The target is the UPF0178 protein JCM19038_856, from Bacilli.

Target sequence: MVKEDVNERERKRAMKIIIDADACPVQDVVIEESAKRGKDVILVKSYAHYSNVEQEAEVIYVDPGNDSADYKIVQLAVPGDIIITQDYGLAALALEKNCKVLHHTGFFYSKDRIDAMLFERHQSAKRRRSKQRVRGPKPFTNEQKEHFKEQFIKELEA

Starting binder: SREKRIIRILKFIEFLLKFIAILKKDSNRYKEEGKEDTPEGMEFQRRIRKKEERVRKNLRKLKALL

In silico complex, binder last:
């Protein structure tokens, strides 16, 4: 349908990026690269993380609690939007809305990969209990951040 | 309007129920492996209980509007 084709192109051109901003280590990359390409960014934060710092992104504050930020993101998301989150549940819901969903490590969620990622989280917990000495949580490295940046730019320019 | 408020409540309940289903899938996987008492297993249960409580709260709001 001609009308649906126009709406789809307009959606892609007007797509926005929504960040689940609690504990997002790539927020700066998302804001910077989106601004370069004229894409709007919305940060969804709880009031517990209020910041007076000016940013090139709209900030939406929600009440503290797991449901408020996740629900706001689902409300805001439309097909074609990019969602940045580490929460499998939120990712699954955003995928149902035909959004692109990206983990801060540069990994795109998909229906098939959600199941695999749940399995990998289970295996990671199993390794900790096996008493293999794993130093504490690994720091988020510059290499991981560059990988995210590459994957994010690829989606912005697609 | 009263109708718009009812629709908003219904949509929020729908969101919560879908999220609960996802969390129960993860929680059941841990339970099948005898791991429900691990930190991750208990966290899934905590999140499920919180969302179920919120569903009940919103059902009461809905009943008050009907």
């Amino acid at each position: 349908m001609v009308k649906e084709d126009v709406n789809e192109r307009e959606r892609k051109r007007a797509m926005k990026i929504i960040i689940d901003a609690d504990a997002c280590p790539v927020q700066d990359v998302v804001i910077e690269e989106s601004a370069k390409r004229g894409k709007d960014v919305i940060l969804v934060k709880s009031y517990a993380h209020y910041s007076n710092v000016e940013q090139e992104a709209e900030v939406i504050y929600v009440d503290p609690g797991n449901d408020s930020a996740d629900y706001k993101i689902v409300q805001l998301a439309v097909p074609g939007d990019i969602i940045i989150t580490q929460d499998y549940g939120l990712a699954a819901l955003a995928l149902e809305k035909n959004c692109k969903v990206l983990h801060h490590t540069g990994f795109f969620y998909s229906k098939d990969r959600i199941d695999a990622m749940l399995f990998e989280r289970h295996q990671s917990a199993k390794r900790r209990r096996s008493k293999q000495r794993v130093r504490g949580p690994k720091p988020f490295t510059n290499e991981q951040k560059e990988h995210f940046k590459e994957q994010f730019i690829k989606e912005l320019e697609a | 309007s009263r109708e718009k408020r009812i629709i908003r409540i219904l949509k929020f309940i729908e969101f919560l129920l879908k999220f609960i289903a996802i969390l129960k899938k993860d929680s059941n996987r841990y339970k099948e492996e005898g791991k429900e008492d691990t930190p991750e297993g208990m966290e899934f249960q905590r999140r499920i209980r919180k969302k179920e409580e919120r569903v009940r709260k919103n059902l009461r709001k809905l009943k008050a509007l009907l």

All structures and binding changes here are computational predictions, not measurements.

Step 1: What do R29A and R54N do together?

Result: The design ranks better, and both mutations are kept. The binder's Arg54, on helix 2, forms a salt bridge with target Asp67, whereas Asn54 hydrogen-bonds to Asp67 and the neighboring Asn66 backbone. Binder Phe19 also gains contact with target Leu90. Position 29 has no lasting contact either way, so the shorter, polar Asn54 is the likelier contributor, though the pair leaves that open.

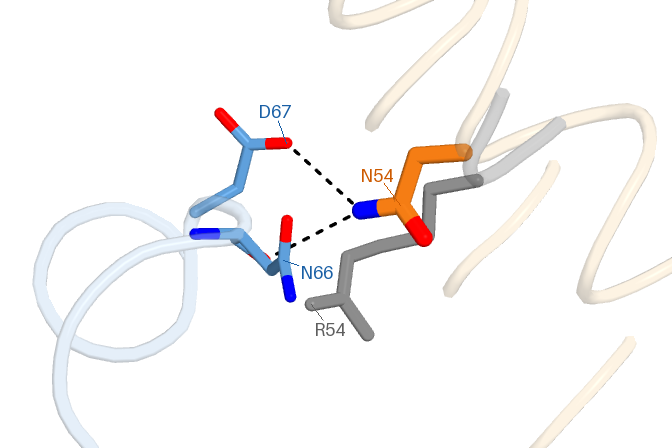
R54N beside target Asn66 and Asp67, with the old side chain gray, the new one orange and target residues blue. Only one of the repeated predictions is pictured each time, with dashes for its possible hydrogen bonds; the text goes by what most predictions agree on, which may be fewer bonds.

Step 2: How does F12L fare on helix 1?

Result: It ranks far worse than the best design so far. Binder Phe12 rests against target Asp67 and Tyr71, while leucine reaches only Tyr71. The broad ring probably covers this surface more fully.

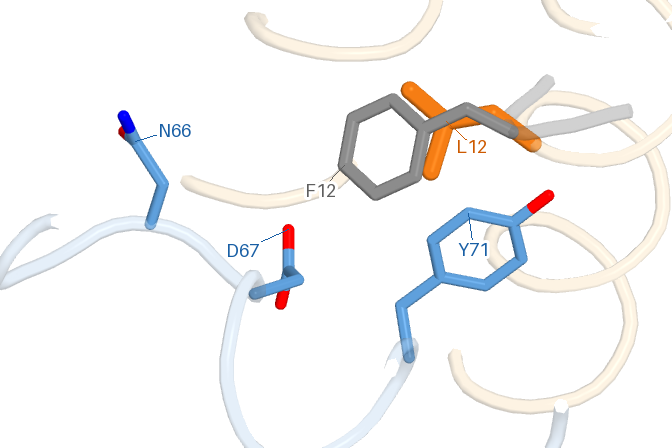
F12L near target Asn66, Asp67 and Tyr71.

Step 3: What about K18A with N54R?

Result: The pair ranks worse. Back at binder position 54, arginine only grazes target Asp67, and asparagine's hydrogen bonds disappear. Binder Ala18 loses a faint contact with target Glu96. The binder's Phe12 and Phe19 also lose target Asp67 and Leu90, respectively. This fits a preference for Asn54 without isolating it.

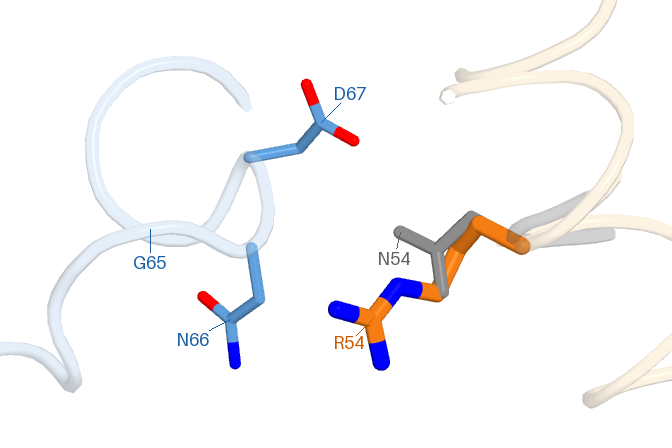
N54R beside target Gly65, Asn66 and Asp67.

Step 4: Does K51R, which keeps the positive charge, make a difference?

Result: Yes, it ranks far worse. Binder Lys51 lies against target Asp67 and forms a salt bridge with it. The arginine variant cannot be placed reliably, which suggests that shape matters here as well as charge.

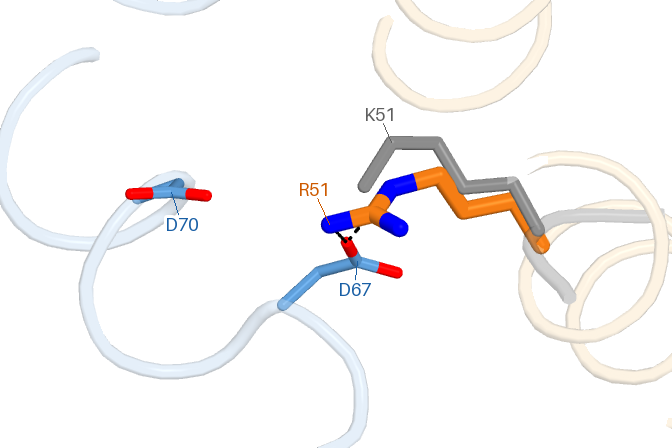
K51R with target Asp67 and Asp70.

Step 5: What happens with F44V on helix 2?

Result: This one ranks better and is carried forward. Binder Phe44 has no stable contact, and valine only brushes target Tyr88 and Arg121. However, the binder shifts, so that its Ile22 and Leu23 settle against target Tyr88 and its Asp26 hydrogen-bonds to that tyrosine. Removing bulk may let helix 1 sit more snugly.

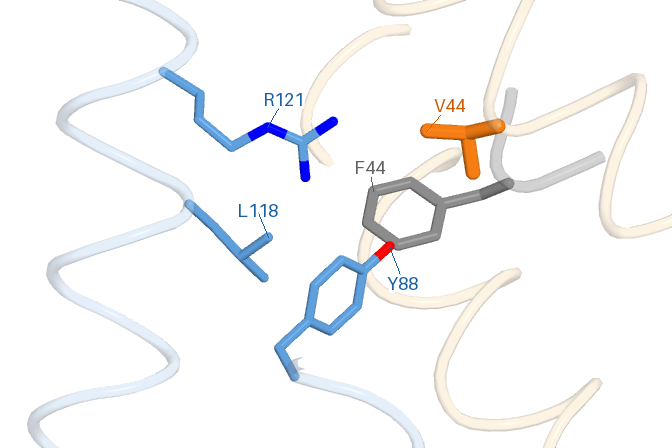
F44V near target Tyr88, Leu118 and Arg121.

Step 6: How do F15N and K50S compare with the best design so far?

Result: They rank far worse, with no dependable placement on the target. Binder Phe15, on helix 1, nestles among target Asp70, Tyr71, Val74 and Leu93, whereas binder Lys50 has no regular partner. Trading that large hydrophobic ring for a small amide is the more plausible cause.

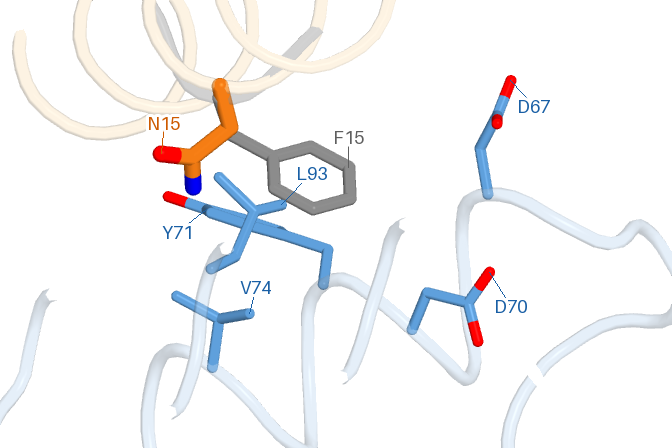
F15N, overlaid on the earlier design's pose, among target Asp70, Tyr71, Val74 and Leu93.

Step 7: What comes of E40Q plus R47E on helix 2?

Result: The variant ranks far worse. Binder Arg47's salt bridge to target Asp87 disappears, as does binder Glu40's light touch on target Ala125. Target Tyr88 also loses its packing with binder Leu23 and its hydrogen bond to binder Asp26. Reversing the charge opposite an aspartate probably hurts, though both mutations could contribute.

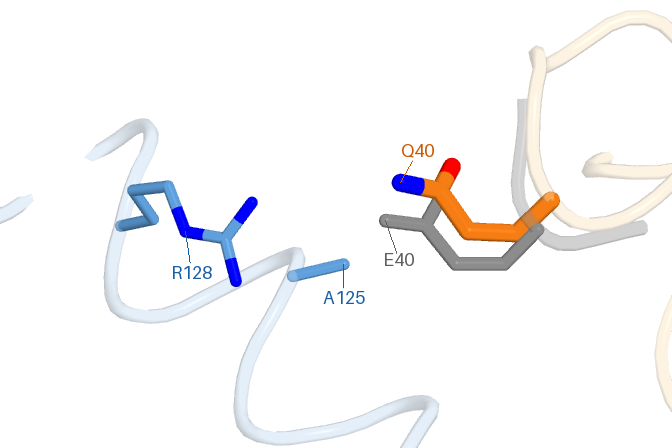
E40Q near target Ala125 and Arg128.

Step 8: And F12W combined with K18R?

Result: These rank worse. Binder Trp12 still meets target Asp67 and Tyr71, and binder Arg18 retains lysine's contact with target Leu93 and salt bridge to target Glu96. The contacts do not explain the drop.

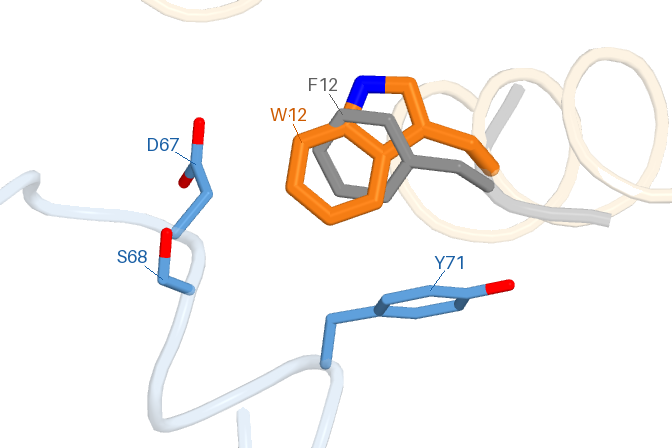
F12W beside target Asp67, Ser68 and Tyr71.

Step 9: What if K51R comes with N54H?

Result: The combination ranks far worse. Binder Arg51 forms salt bridges to target Asp67 and now Asp70, while binder His54 preserves the hydrogen bond to Asp67. Nothing there accounts for the outcome, but it echoes K51R alone.

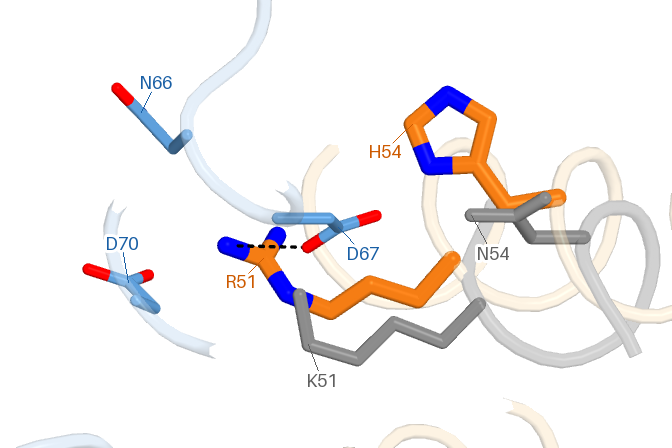
K51R and N54H with target Asn66, Asp67 and Asp70.

Step 10: Where does F12M land?

Result: It ranks worse. Like leucine, methionine at binder position 12 keeps target Tyr71 but gives up target Asp67. A flexible hydrophobic chain seems an incomplete substitute for the flat ring.

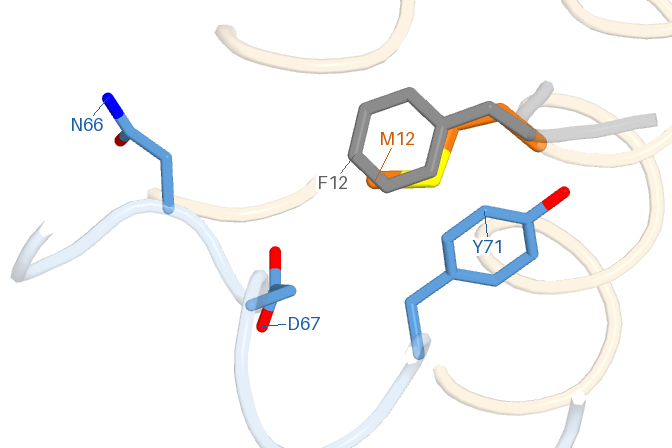
F12M near target Asn66, Asp67 and Tyr71.

Step 11: What is the effect of F15M with E33D?

Result: Together they rank worse. Binder Met15 touches the same target residues as phenylalanine, though it may fill the space less well. Binder Asp33 exchanges glutamate's hydrogen bond to target His122 for packing there and a salt bridge to target Lys126. Binder Lys35 also comes near the similarly charged target Arg129.

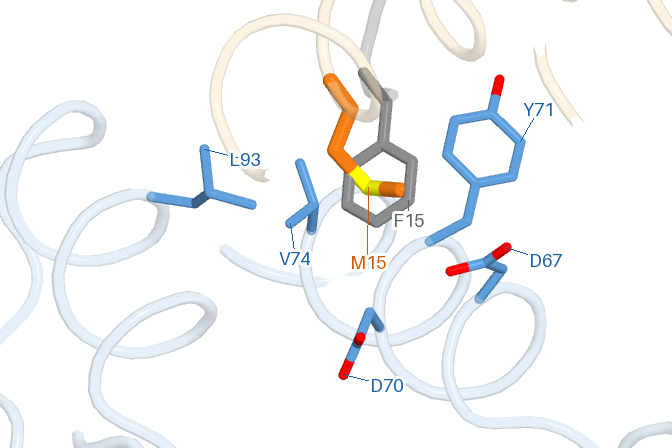
F15M among target Asp70, Tyr71, Val74 and Leu93.

Step 12: How about F15L and K50L?

Result: The design ranks far worse, and its position on the target is uncertain. Since binder Lys50 has no lasting contact to lose, the likelier reading is that leucine, although hydrophobic, cannot replace binder Phe15 against target Tyr71, Val74 and Leu93.

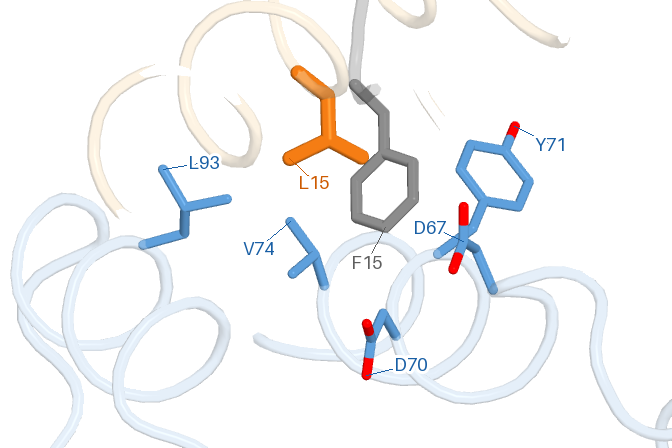
F15L with target Asp70, Tyr71, Val74 and Leu93.

Step 13: What does E33D do alongside T38S?

Result: The ranking is essentially unchanged, and neither is kept. Binder position 33 swaps its hydrogen bond with target His122 for a salt bridge with target Lys126, while the binder's loop position 38 stays without a steady partner. E33D looks tolerated, which points toward F15M as the cost in step 11.

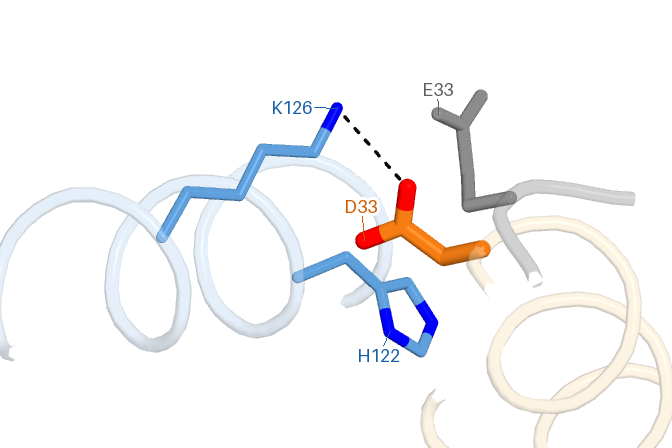
E33D near target His122 and Lys126.

Step 14: How does F15K fare alone?

Result: It ranks far worse, and no reliable complex emerges. This time the loss belongs to binder position 15. A charged, flexible lysine presumably suits the largely hydrophobic patch around target Tyr71, Val74 and Leu93 poorly.

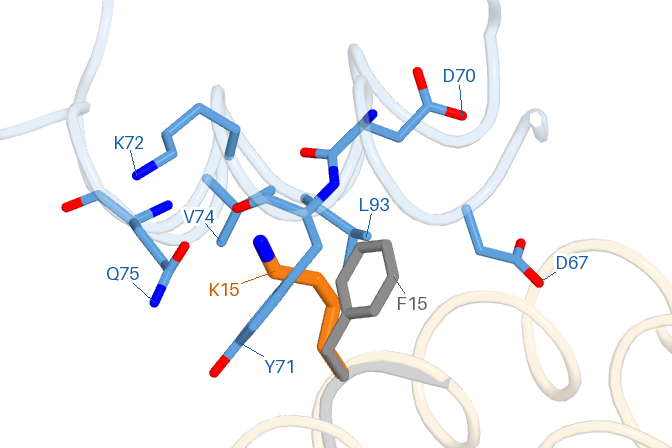
F15K, overlaid on the earlier design's pose, near target Asp70, Tyr71, Val74 and Leu93.

Step 15: What follows from K18A and L23K on helix 1?

Result: This pair ranks far worse. Binder Ala18 loses the salt bridge to target Glu96 and only skims target Leu93. Binder Lys23 stays against target Tyr88 and pairs with target Asp87, but binder Arg47 loses its own bridge to that aspartate. The positive side chains may compete, although neither mutation is tested alone.

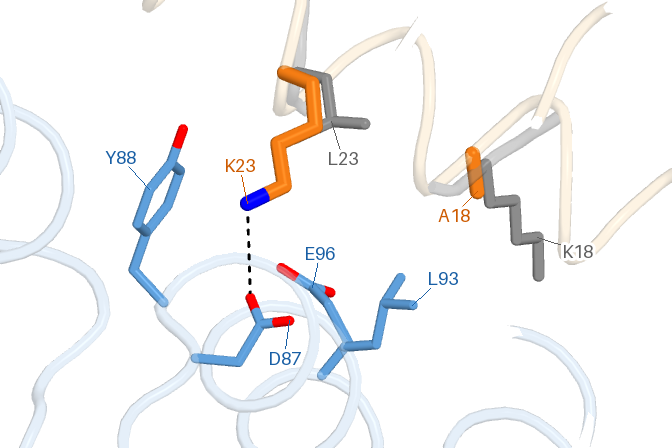
L23K and K18A with target Asp87, Tyr88, Leu93 and Glu96.

Step 16: What does R47Y change?

Result: The variant ranks far worse. Binder Tyr47 replaces the salt bridge to target Asp87 with a hydrogen bond and leans on target Tyr88 and Gly89. The binder shifts, its Ile22 and Asp26 stop packing against Tyr88, and Asp26 loses its salt bridge to target Arg121. The ring's new contacts apparently fail to offset those losses.

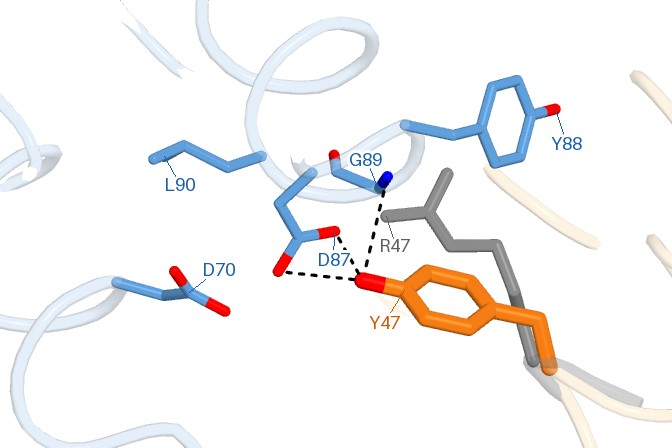
R47Y, with the old binder overlaid on the new pose, near target Asp87, Tyr88 and Gly89.

Step 17: What about K35L in the binder's loop?

Result: It ranks better and is kept. Binder Lys35 only grazes target His122 and Lys126, while leucine lies against target Lys126 and Arg129. It probably benefits from their long carbon stems while avoiding charge repulsion. The binder's Thr38 and Glu40 now meet target Ala125, and Glu40 forms a salt bridge with target Arg128, although binder Asp26 and Tyr30 lose their polar links to target Arg121.

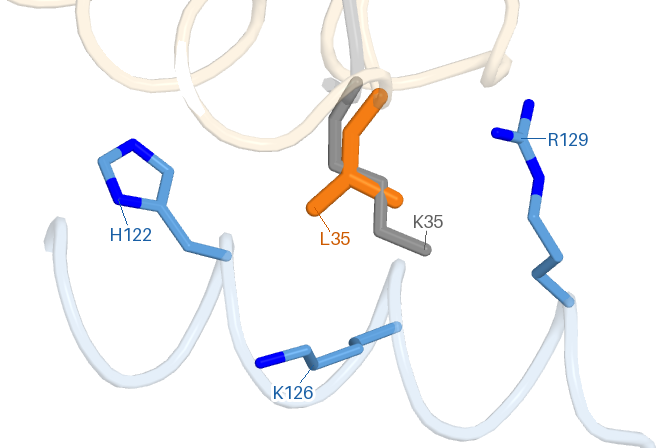
K35L beside target His122, Lys126 and Arg129.

Step 18: How does R47H compare?

Result: It ranks worse than the best design so far. Binder His47 loses the salt bridge to target Asp87 and finds no stable replacement, plausibly because histidine is shorter and mostly uncharged.

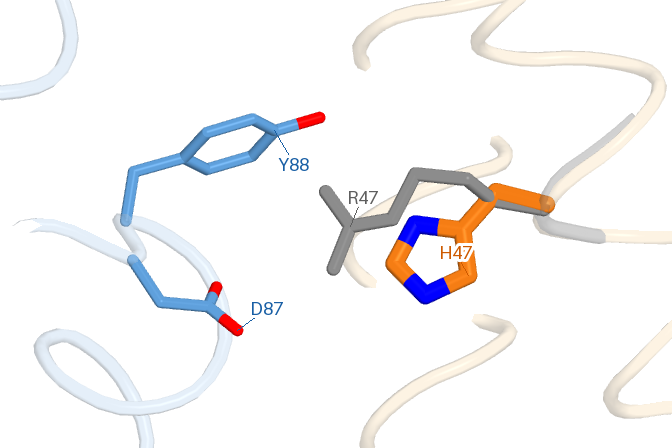
R47H near target Asp87 and Tyr88.

Step 19: Does K18M move the ranking?

Result: It ranks about the same, so lysine stays. In this design, binder Lys18 simply rests on target Leu93, and methionine does likewise. A long side chain may be enough here, with or without charge.

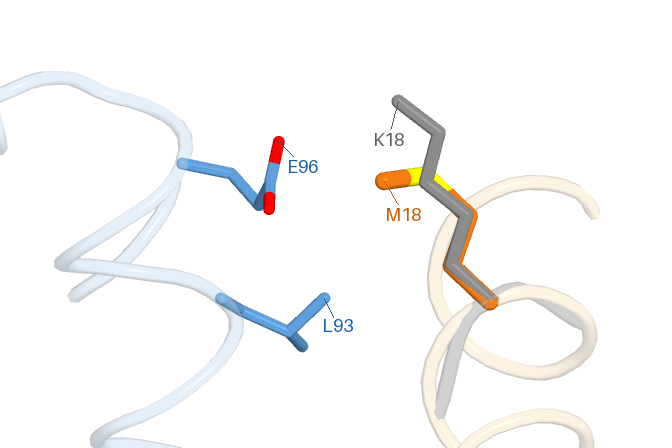
K18M beside target Leu93 and Glu96.

The overall best design comes from step 17 and carries R29A, K35L, F44V and R54N. It ranks far better than the start, and its interface is predicted with confidence.

Final binder: SREKRIIRILKFIEFLLKFIAILKKDSNAYKEEGLEDTPEGMEVQRRIRKKEENVRKNLRKLKALL

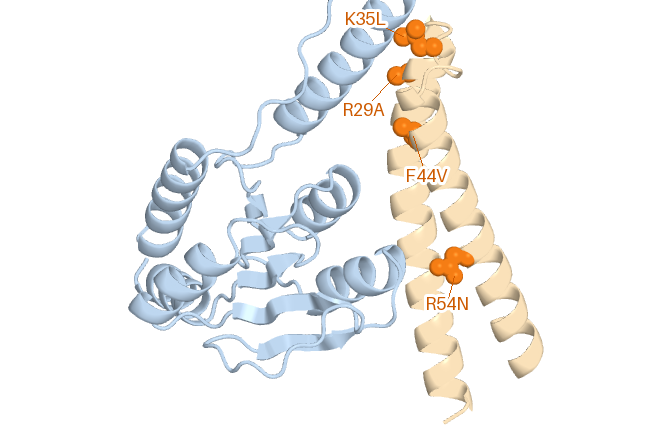
The final complex, with the target pale blue, the binder pale orange and side chains that differ from the start as orange spheres.

For this target, the predictions favor a hydrophobic face on the binder's helix 1. Its Phe12, Phe15, Leu16 and Phe19 cover the target surface around Asp67, Tyr71, Val74 and Leu93, while its Ile22, Leu23 and Asp26 engage target Tyr88. Phenylalanine is preferred at 12 and 15, where every replacement ranks lower, though several come with a second mutation.

On helix 2, they favor specific polar partners for the target's aspartates: Arg47 for target Asp87, and Lys51 and probably Asn54 for target Asp67. They also prefer a compact valine at binder position 44 and an uncharged leucine at 35, facing target Lys126 and Arg129. Binder positions 18 and 33 appear to allow some variation. The changes to avoid in the binder are replacing Phe12 or Phe15, breaking Arg47's salt bridge, swapping Lys51 for arginine, and restoring the bulky ring at 44 or the positive charge at 35.